The target is a type II toxin-antitoxin system mRNA interferase toxin of the RelE/StbE family, from Bacteria candidate phyla.

Target sequence: MNKDQQKVDYSKTFDKQLRKSPLKIKIAFRRRLELFLQNSFHPILNNHPLSGKLAGYRSINITGDWRAIYSKANNTKGDTLIVFEMIGTHSQLYKN

Starting nanobody, numbered sequentially along the chain: EVQLVESGGGLVQAGGSLRLSCVASGIDFDRSWLAWYRQPPGNERDWVATIMWDVAEYADSVKGRFTVSRDNAKNTLYLQMNSLEPEDTATYYCWDILNNIWGQGTLVTVSS

The predicted pose of the binder on its target:
């Protein structure tokens, strides 16, 4: 049984980005998601908030310079919804 | 409400084949990321295979012998297991990764 009642979803943007990514990245993300579900603050994830134009979002490391950007919300009953919004290399996510 | 029910386990001789099924309800099956894990007696659960959309990945120990597939019309995940070995003996579980829901498992016993 999960320690926390977390649900995960992904945006249309994330879906497109992950489908286009190399097979290695699809596999790496799945493994990091599994780790995230066990312990969202496991050190290897480097889970941290973002600032500036991405304020309100968080980042986790996938592999190499690949990152996944997510949002976190709680409903009125305290359930947590995690929505992965974007995935890409550092330059892809932070250009301009 | 999400529910996963595995079936198809049983006793089989080494070299034989089995097909496991995992029927899902209460989820958007087409969008689901689904996995098979197994738990050998007295051991922790080990990853077997994952399917994301039409992309399948396998543990090295089962690659070439096991095939994961899905039938979206039936909300069913399958694991075709060929060339079974005694080391494949385990309780097999399906897992809906996004909802983080596990089935109750189906026992596979491979006799020599």
């Amino acid at each position: 049984m999960n320690k926390d009642q977390q649900k995960v979803d992904y945006s249309k943007t994330f879906d497109k980005q992950l489908r286009k990514s190399p097979l290695k990245i699809k596999i790496a993300f799945r493994r990091r998601l599994e780790l995230f579900l066990q312990n969202s603050f496991h050190p290897i994830l480097n889970n941290h908030p973002l600032s500036g134009k991405l304020a309100g979002y968080r980042s986790i490391n996938i592999t190499g310079d690949w990152r996944a950007i997510y949002s976190k919300a709680n409903n009125t009953k305290g359930d947590t919804l995690i929505v992965f919004e974007m995935i890409g290399t550092h330059s892809q996510l932070y250009k301009n | 409400e999400v529910q996963l029910v595995e079936s198809g386990g049983g006793l089989v001789q080494a070299g034989g084949s089995l097909r496991l099924s995992c029927v899902a309800s209460g989820i958007d099956f087409d969008r689901s990321w689904l996995a098979w894990y197994r738990q050998p007696p007295g051991n922790e659960r080990d990853w077997v295979a994952t399917i994301m959309w039409d992309v399948a990945e396998y543990a090295d120990s089962v690659k070439g012998r096991f095939t994961v597939s899905r039938d979206n019309a039936k909300n069913t995940l399958y694991l075709q297991m060929n060339s079974l070995e005694p080391e494949d003996t385990a309780t097999y579980y399906c897992w809906d990764i996004l909802n983080n829901i596990w089935g109750q498992g189906t026992l596979v016993t491979v006799s020599s």

All structures and binding changes here are computed predictions, not measurements.

## W53G/L98I

The binder's W53, in CDR2, rests against target L18, R19 and K26. Its L98, in CDR3, touches target V8 and Y10 and forms a backbone hydrogen bond with V8. Is W53G/L98I predicted to hold the target as well as the starting design?

No, far less well, and no reliable complex emerges. Glycine removes a large ring and isoleucine branches close to the backbone, so either could be responsible.

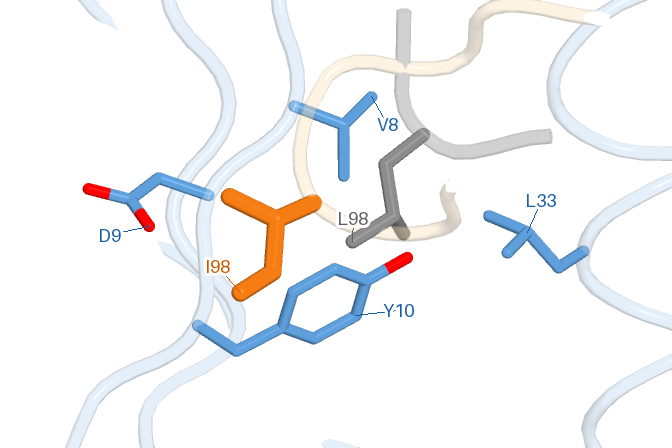
L98I near target V8, D9, Y10 and L33, with the old side chain gray, the new one orange and target residues blue. These views use one predicted model apiece and draw its polar contacts as dashes; the text counts only contacts that most of the models share.

## E57W

The binder's E57, in CDR2, touches target I27 and forms salt bridges with target R30 and R31. Is predicted binding lower or higher after E57W?

Higher, and this variant becomes the parent. W57 lies against target K26, I27 and R30, while nearby contacts rearrange and binder W33 reaches target F14. Covering the nonpolar parts of these helix side chains may make up for the lost salt bridges.

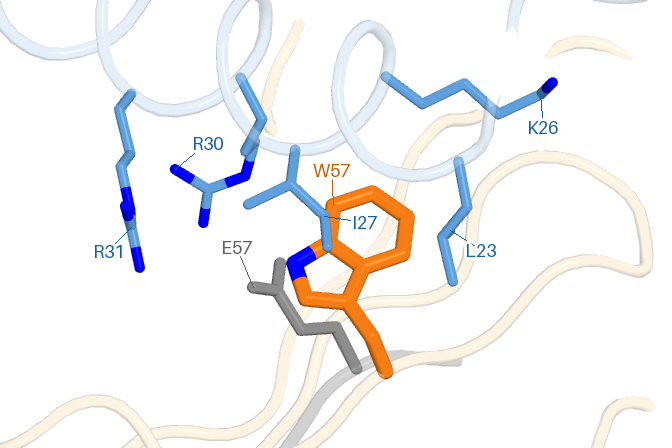
E57W beside target K26, I27, R30 and R31.

## V55F/N99Q

The binder's V55, in CDR2, touches target K26, while N99, in CDR3, has no steady partner. In the model, does V55F/N99Q tighten or loosen the complex?

It loosens it. F55 still reaches only K26, and Q99 just grazes target K7. The larger side chains seem to add little here, though the contacts do not explain the loss.

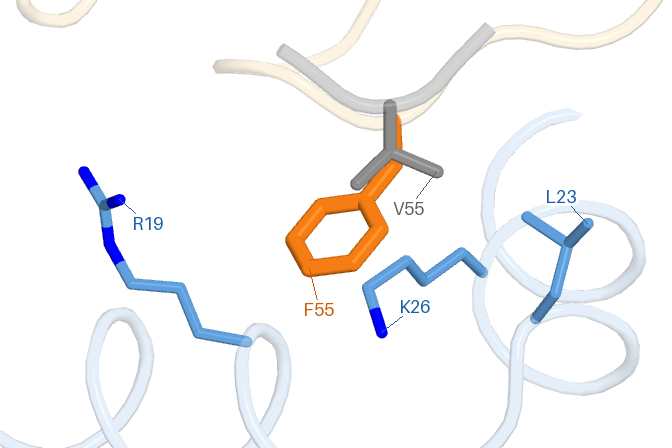
V55F near target R19, L23 and K26.

## V55F/W57D

The parent still has V55 against target K26, and W57 against K26, I27 and R30. What is the net effect of V55F/W57D on predicted binding?

A gain, and both mutations carry forward. The binder shifts, F55 spreads across target L23, K26 and I27, and D57 forms a salt bridge with target R30. Perhaps shrinking residue 57 lets F55 occupy the patch that tryptophan covered, although neither mutation is tested alone.

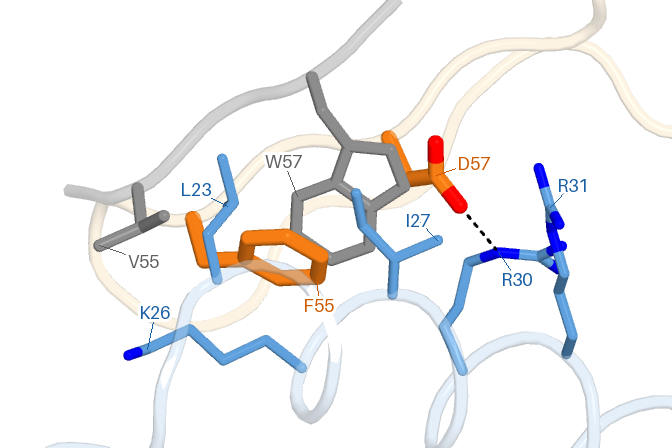
W57D and V55F beside target L23, K26, I27, R30 and R31.

## W33F/F55V

The binder's W33, in CDR1, nestles among target Y10, F14, F29 and L33, and F55 covers target L23, K26 and I27. Should W33F/F55V bind worse than the parent?

Yes, far worse in the prediction. F33 keeps only Y10 and L33, and V55 only K26. Both smaller side chains give up hydrophobic contact, which a new salt bridge from D57 to target R31 apparently cannot replace.

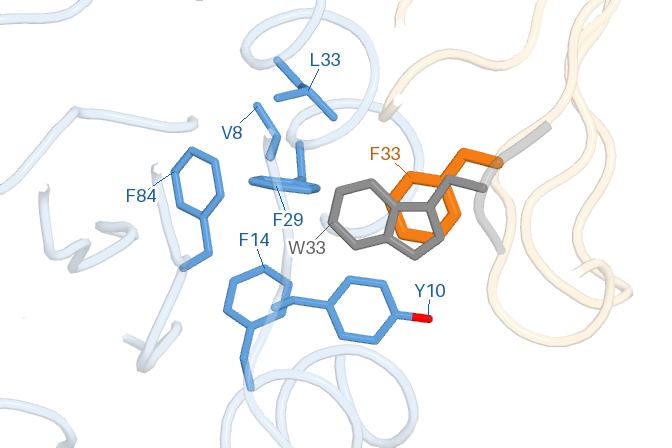
W33F among target Y10, F14, F29, L33 and F84.

## D57E/L98S

The binder's D57 pairs with target R30, and L98 sits against target V8 and Y10, bonded to the V8 backbone. Is D57E/L98S expected to hold on as well as the parent?

No, much less well, and the model cannot place it with confidence. Glutamate keeps the charge and was tolerated in the starting design, so suspicion falls more on the small, polar serine.

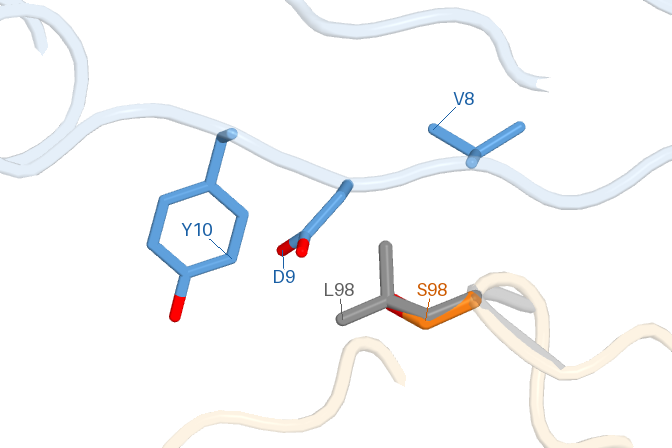
L98S, overlaid on the earlier design's pose, near target V8, D9 and Y10.

## R31I/L98T

The binder's R31, in CDR1, forms a salt bridge with target D9 and both touches and hydrogen-bonds to Y10. L98 meets the same strand at V8 and Y10. Is predicted binding lower or higher after R31I/L98T?

Far lower, with no dependable binding arrangement. Isoleucine cannot pair with D9, and threonine offers less nonpolar surface than leucine, so both holds on this strand may weaken together.

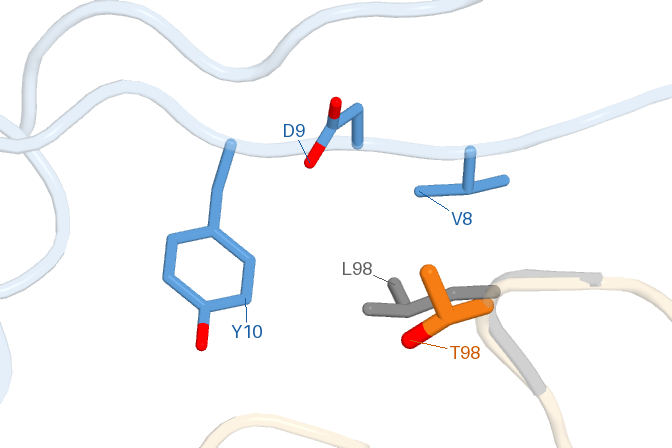
L98T, overlaid on the earlier design's pose, beside target V8, D9 and Y10.

## N100E

The binder's N100, in CDR3, only brushes target Q5 and Q6. Does N100E tighten or loosen the modelled complex?

It loosens it, even though E100 gains a hydrogen bond to Q6. The contacts give no clear reason, but a charge may be unwelcome near the target's hydrophobic V8 and L37.

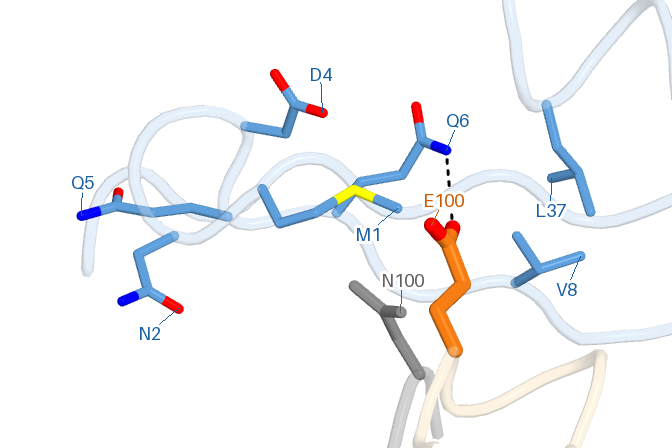
N100E near target Q5, Q6, V8 and L37.

## L98F/N99L

The parent's L98 lies against target V8 and Y10, and N99 makes glancing contact with target K7. What does L98F/N99L do to predicted binding overall?

It brings a large loss. F98 keeps leucine's contacts, including the backbone bond, and adds target L33, while L99 skims target Q5. However, binder W33 trades target F14 for L18, hinting that the bulkier ring disturbs the neighboring fit.

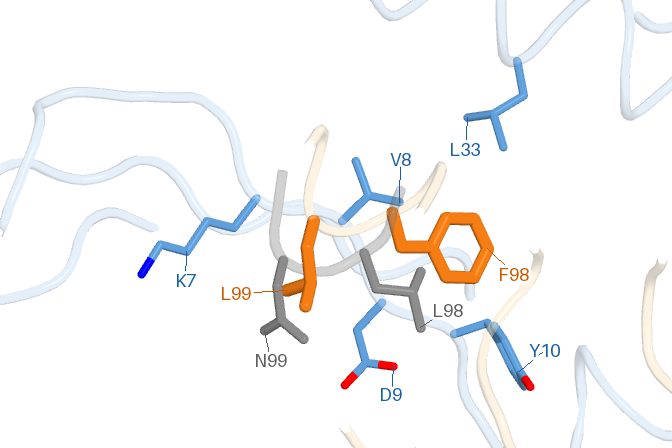
L98F and N99L near target K7, V8, Y10 and L33.

## L98F/N99H

Again L98, against target V8 and Y10, is changed along with N99, at the fringe of target K7. Should L98F/N99H bind worse than the parent?

Yes, it is predicted to be much worse. F98 retains V8 and Y10, H99 finds no stable partner, and binder W33 loses target Y10 and F14. The shared phenylalanine is the likelier cause, although both variants also replace N99.

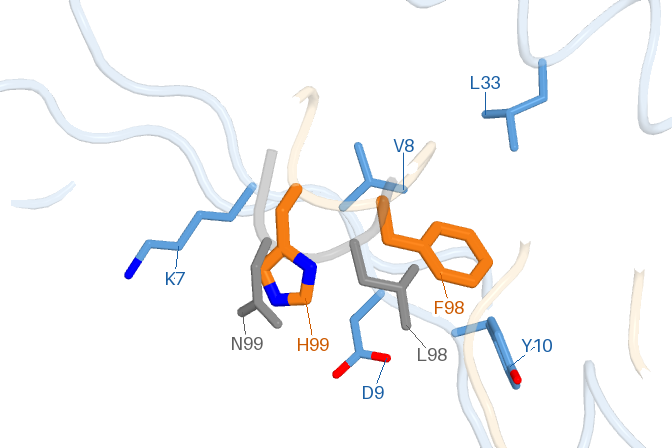
L98F and N99H beside target K7, V8, Y10 and L33.

## W53F/N100L

The binder's W53 leans on target L18, R19 and K26, while N100 has only slight contact with target Q5 and Q6. Is W53F/N100L predicted to hold on as well as the parent?

Yes, and even better, so it becomes the parent. F53 keeps tryptophan's partners, L100 settles against target Q6 and L37, and binder W33 gains target F84. Leucine plausibly extends the hydrophobic interface, but the two mutations' contributions cannot be separated.

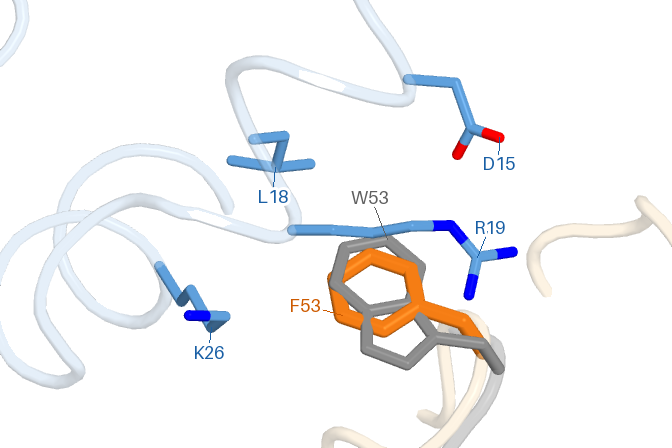
W53F near target D15, L18, R19 and K26.

## R31T

The binder's R31 still pairs with target D9 and hydrogen-bonds to Y10. Is predicted binding lower or higher after R31T alone?

Much lower, and no trustworthy complex is found. Threonine can form hydrogen bonds but lacks arginine's charge and reach, which this site appears to need.

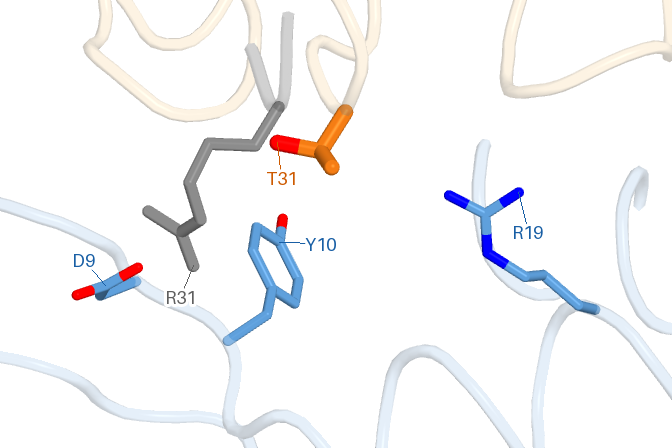
R31T near target D9, Y10 and R19.

## R31V/F53I

The binder's R31 engages target D9 and Y10, and F53 covers target L18, R19 and K26. In the model, does R31V/F53I tighten or loosen the complex?

It loosens it greatly, leaving the binder's position uncertain. Losing arginine could be enough, as R31T suggests, so this says little about isoleucine at 53.

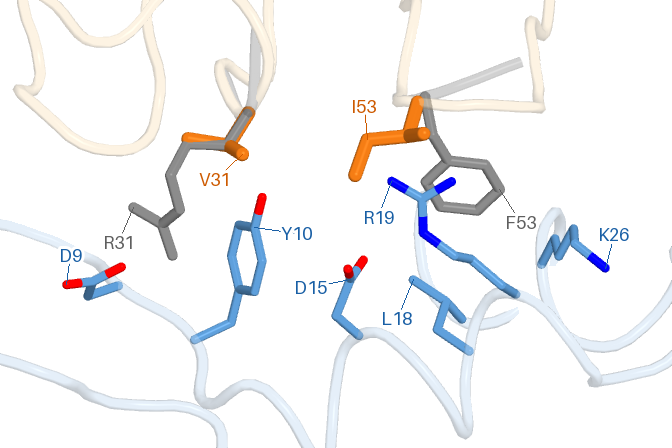
F53I and R31V, overlaid on the earlier design's pose, near target D9, Y10, L18, R19 and K26.

## F53Y/F55Y

The binder's F53 touches target L18, R19 and K26, and F55 touches L23, K26 and I27. What is the net predicted effect of F53Y/F55Y?

A large loss, with no convincing docked structure. Each ring gains only a hydroxyl, but burying one without a hydrogen-bond partner is costly. That may happen at either position.

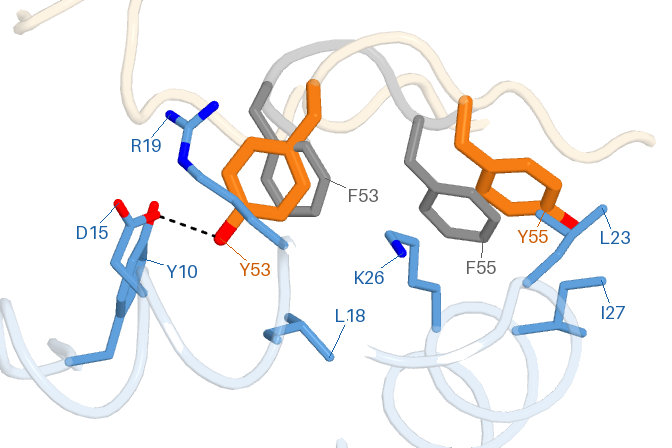
F53Y and F55Y beside target L18, R19, L23, K26 and I27.

## F53E

The binder's F53 lies against target L18 and two positively charged residues, R19 and K26. Should F53E bind worse than the parent?

Yes, far worse by prediction, and the model settles on no reliable placement. Despite the nearby charges, the site probably favors a ring covering L18 and the nonpolar stems of arginine and lysine.

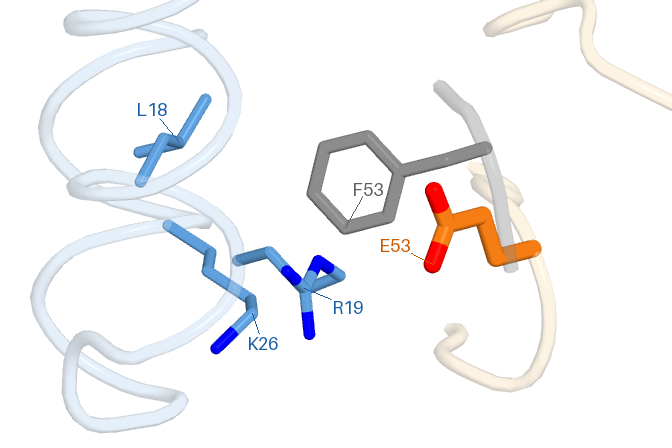
F53E near target L18, R19 and K26.

## F53D/I97V

The parent's F53 covers target L18, R19 and K26, while I97, in CDR3, lightly touches target V8, L33 and L37. Is F53D/I97V expected to hold on as well as the parent?

No, far less well, again without a credible complex. Aspartate likely shares glutamate's problem at 53, leaving the effect of I97V unknown.

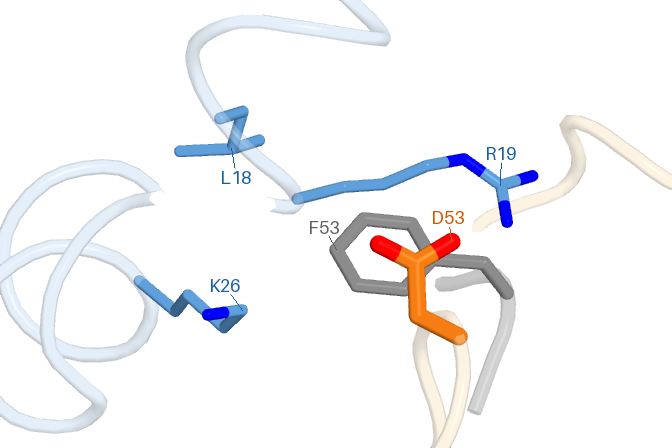
F53D beside target L18, R19 and K26.

## What the target favors

The best design is the W53F/N100L variant, which differs from the start by W53F/V55F/E57D/N100L and is predicted to bind far better.

Final sequence: EVQLVESGGGLVQAGGSLRLSCVASGIDFDRSWLAWYRQPPGNERDWVATIMFDFADYADSVKGRFTVSRDNAKNTLYLQMNSLEPEDTATYYCWDILNLIWGQGTLVTVSS

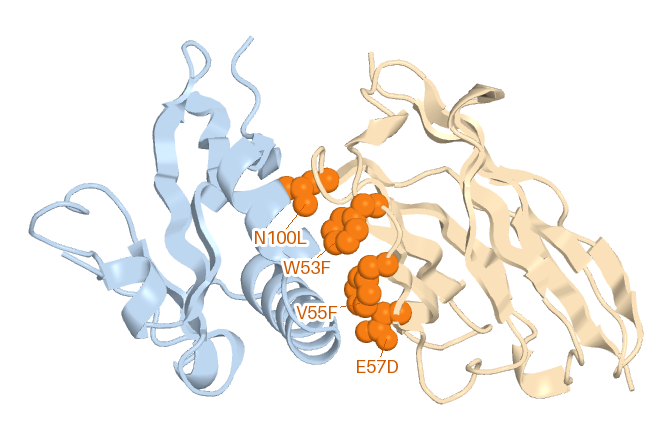
The whole final complex, with the target pale blue, the binder pale orange and side chains that differ from the start as orange spheres.

Along the target's strand, the predictions favor binder R31 for its charge and hydrogen bonds at D9 and Y10, and L98 against V8 and Y10. Every variant replacing either fares far worse, though L98 is never changed alone. Leucine at 100 appears to suit target Q6 and L37, whereas glutamate is disfavored.

In the middle, the predictions favor the large W33, which meets target Y10, F14, F29, L33 and F84. Along the helices, they favor a nonpolar aromatic ring at binder 53, over target L18, R19 and K26. They also favor F55 over target L23, K26 and I27 when it is paired with D57, whose salt bridge reaches target R30. Binder W47, T50 and M52 surround that same arginine.

The predictions argue against an acid at 53, tyrosines at both 53 and 55, and shrinking 33 and 55 together. A positive charge on the target does not always call for an acid on the binder, and an added contact may not help if it unsettles its neighbors.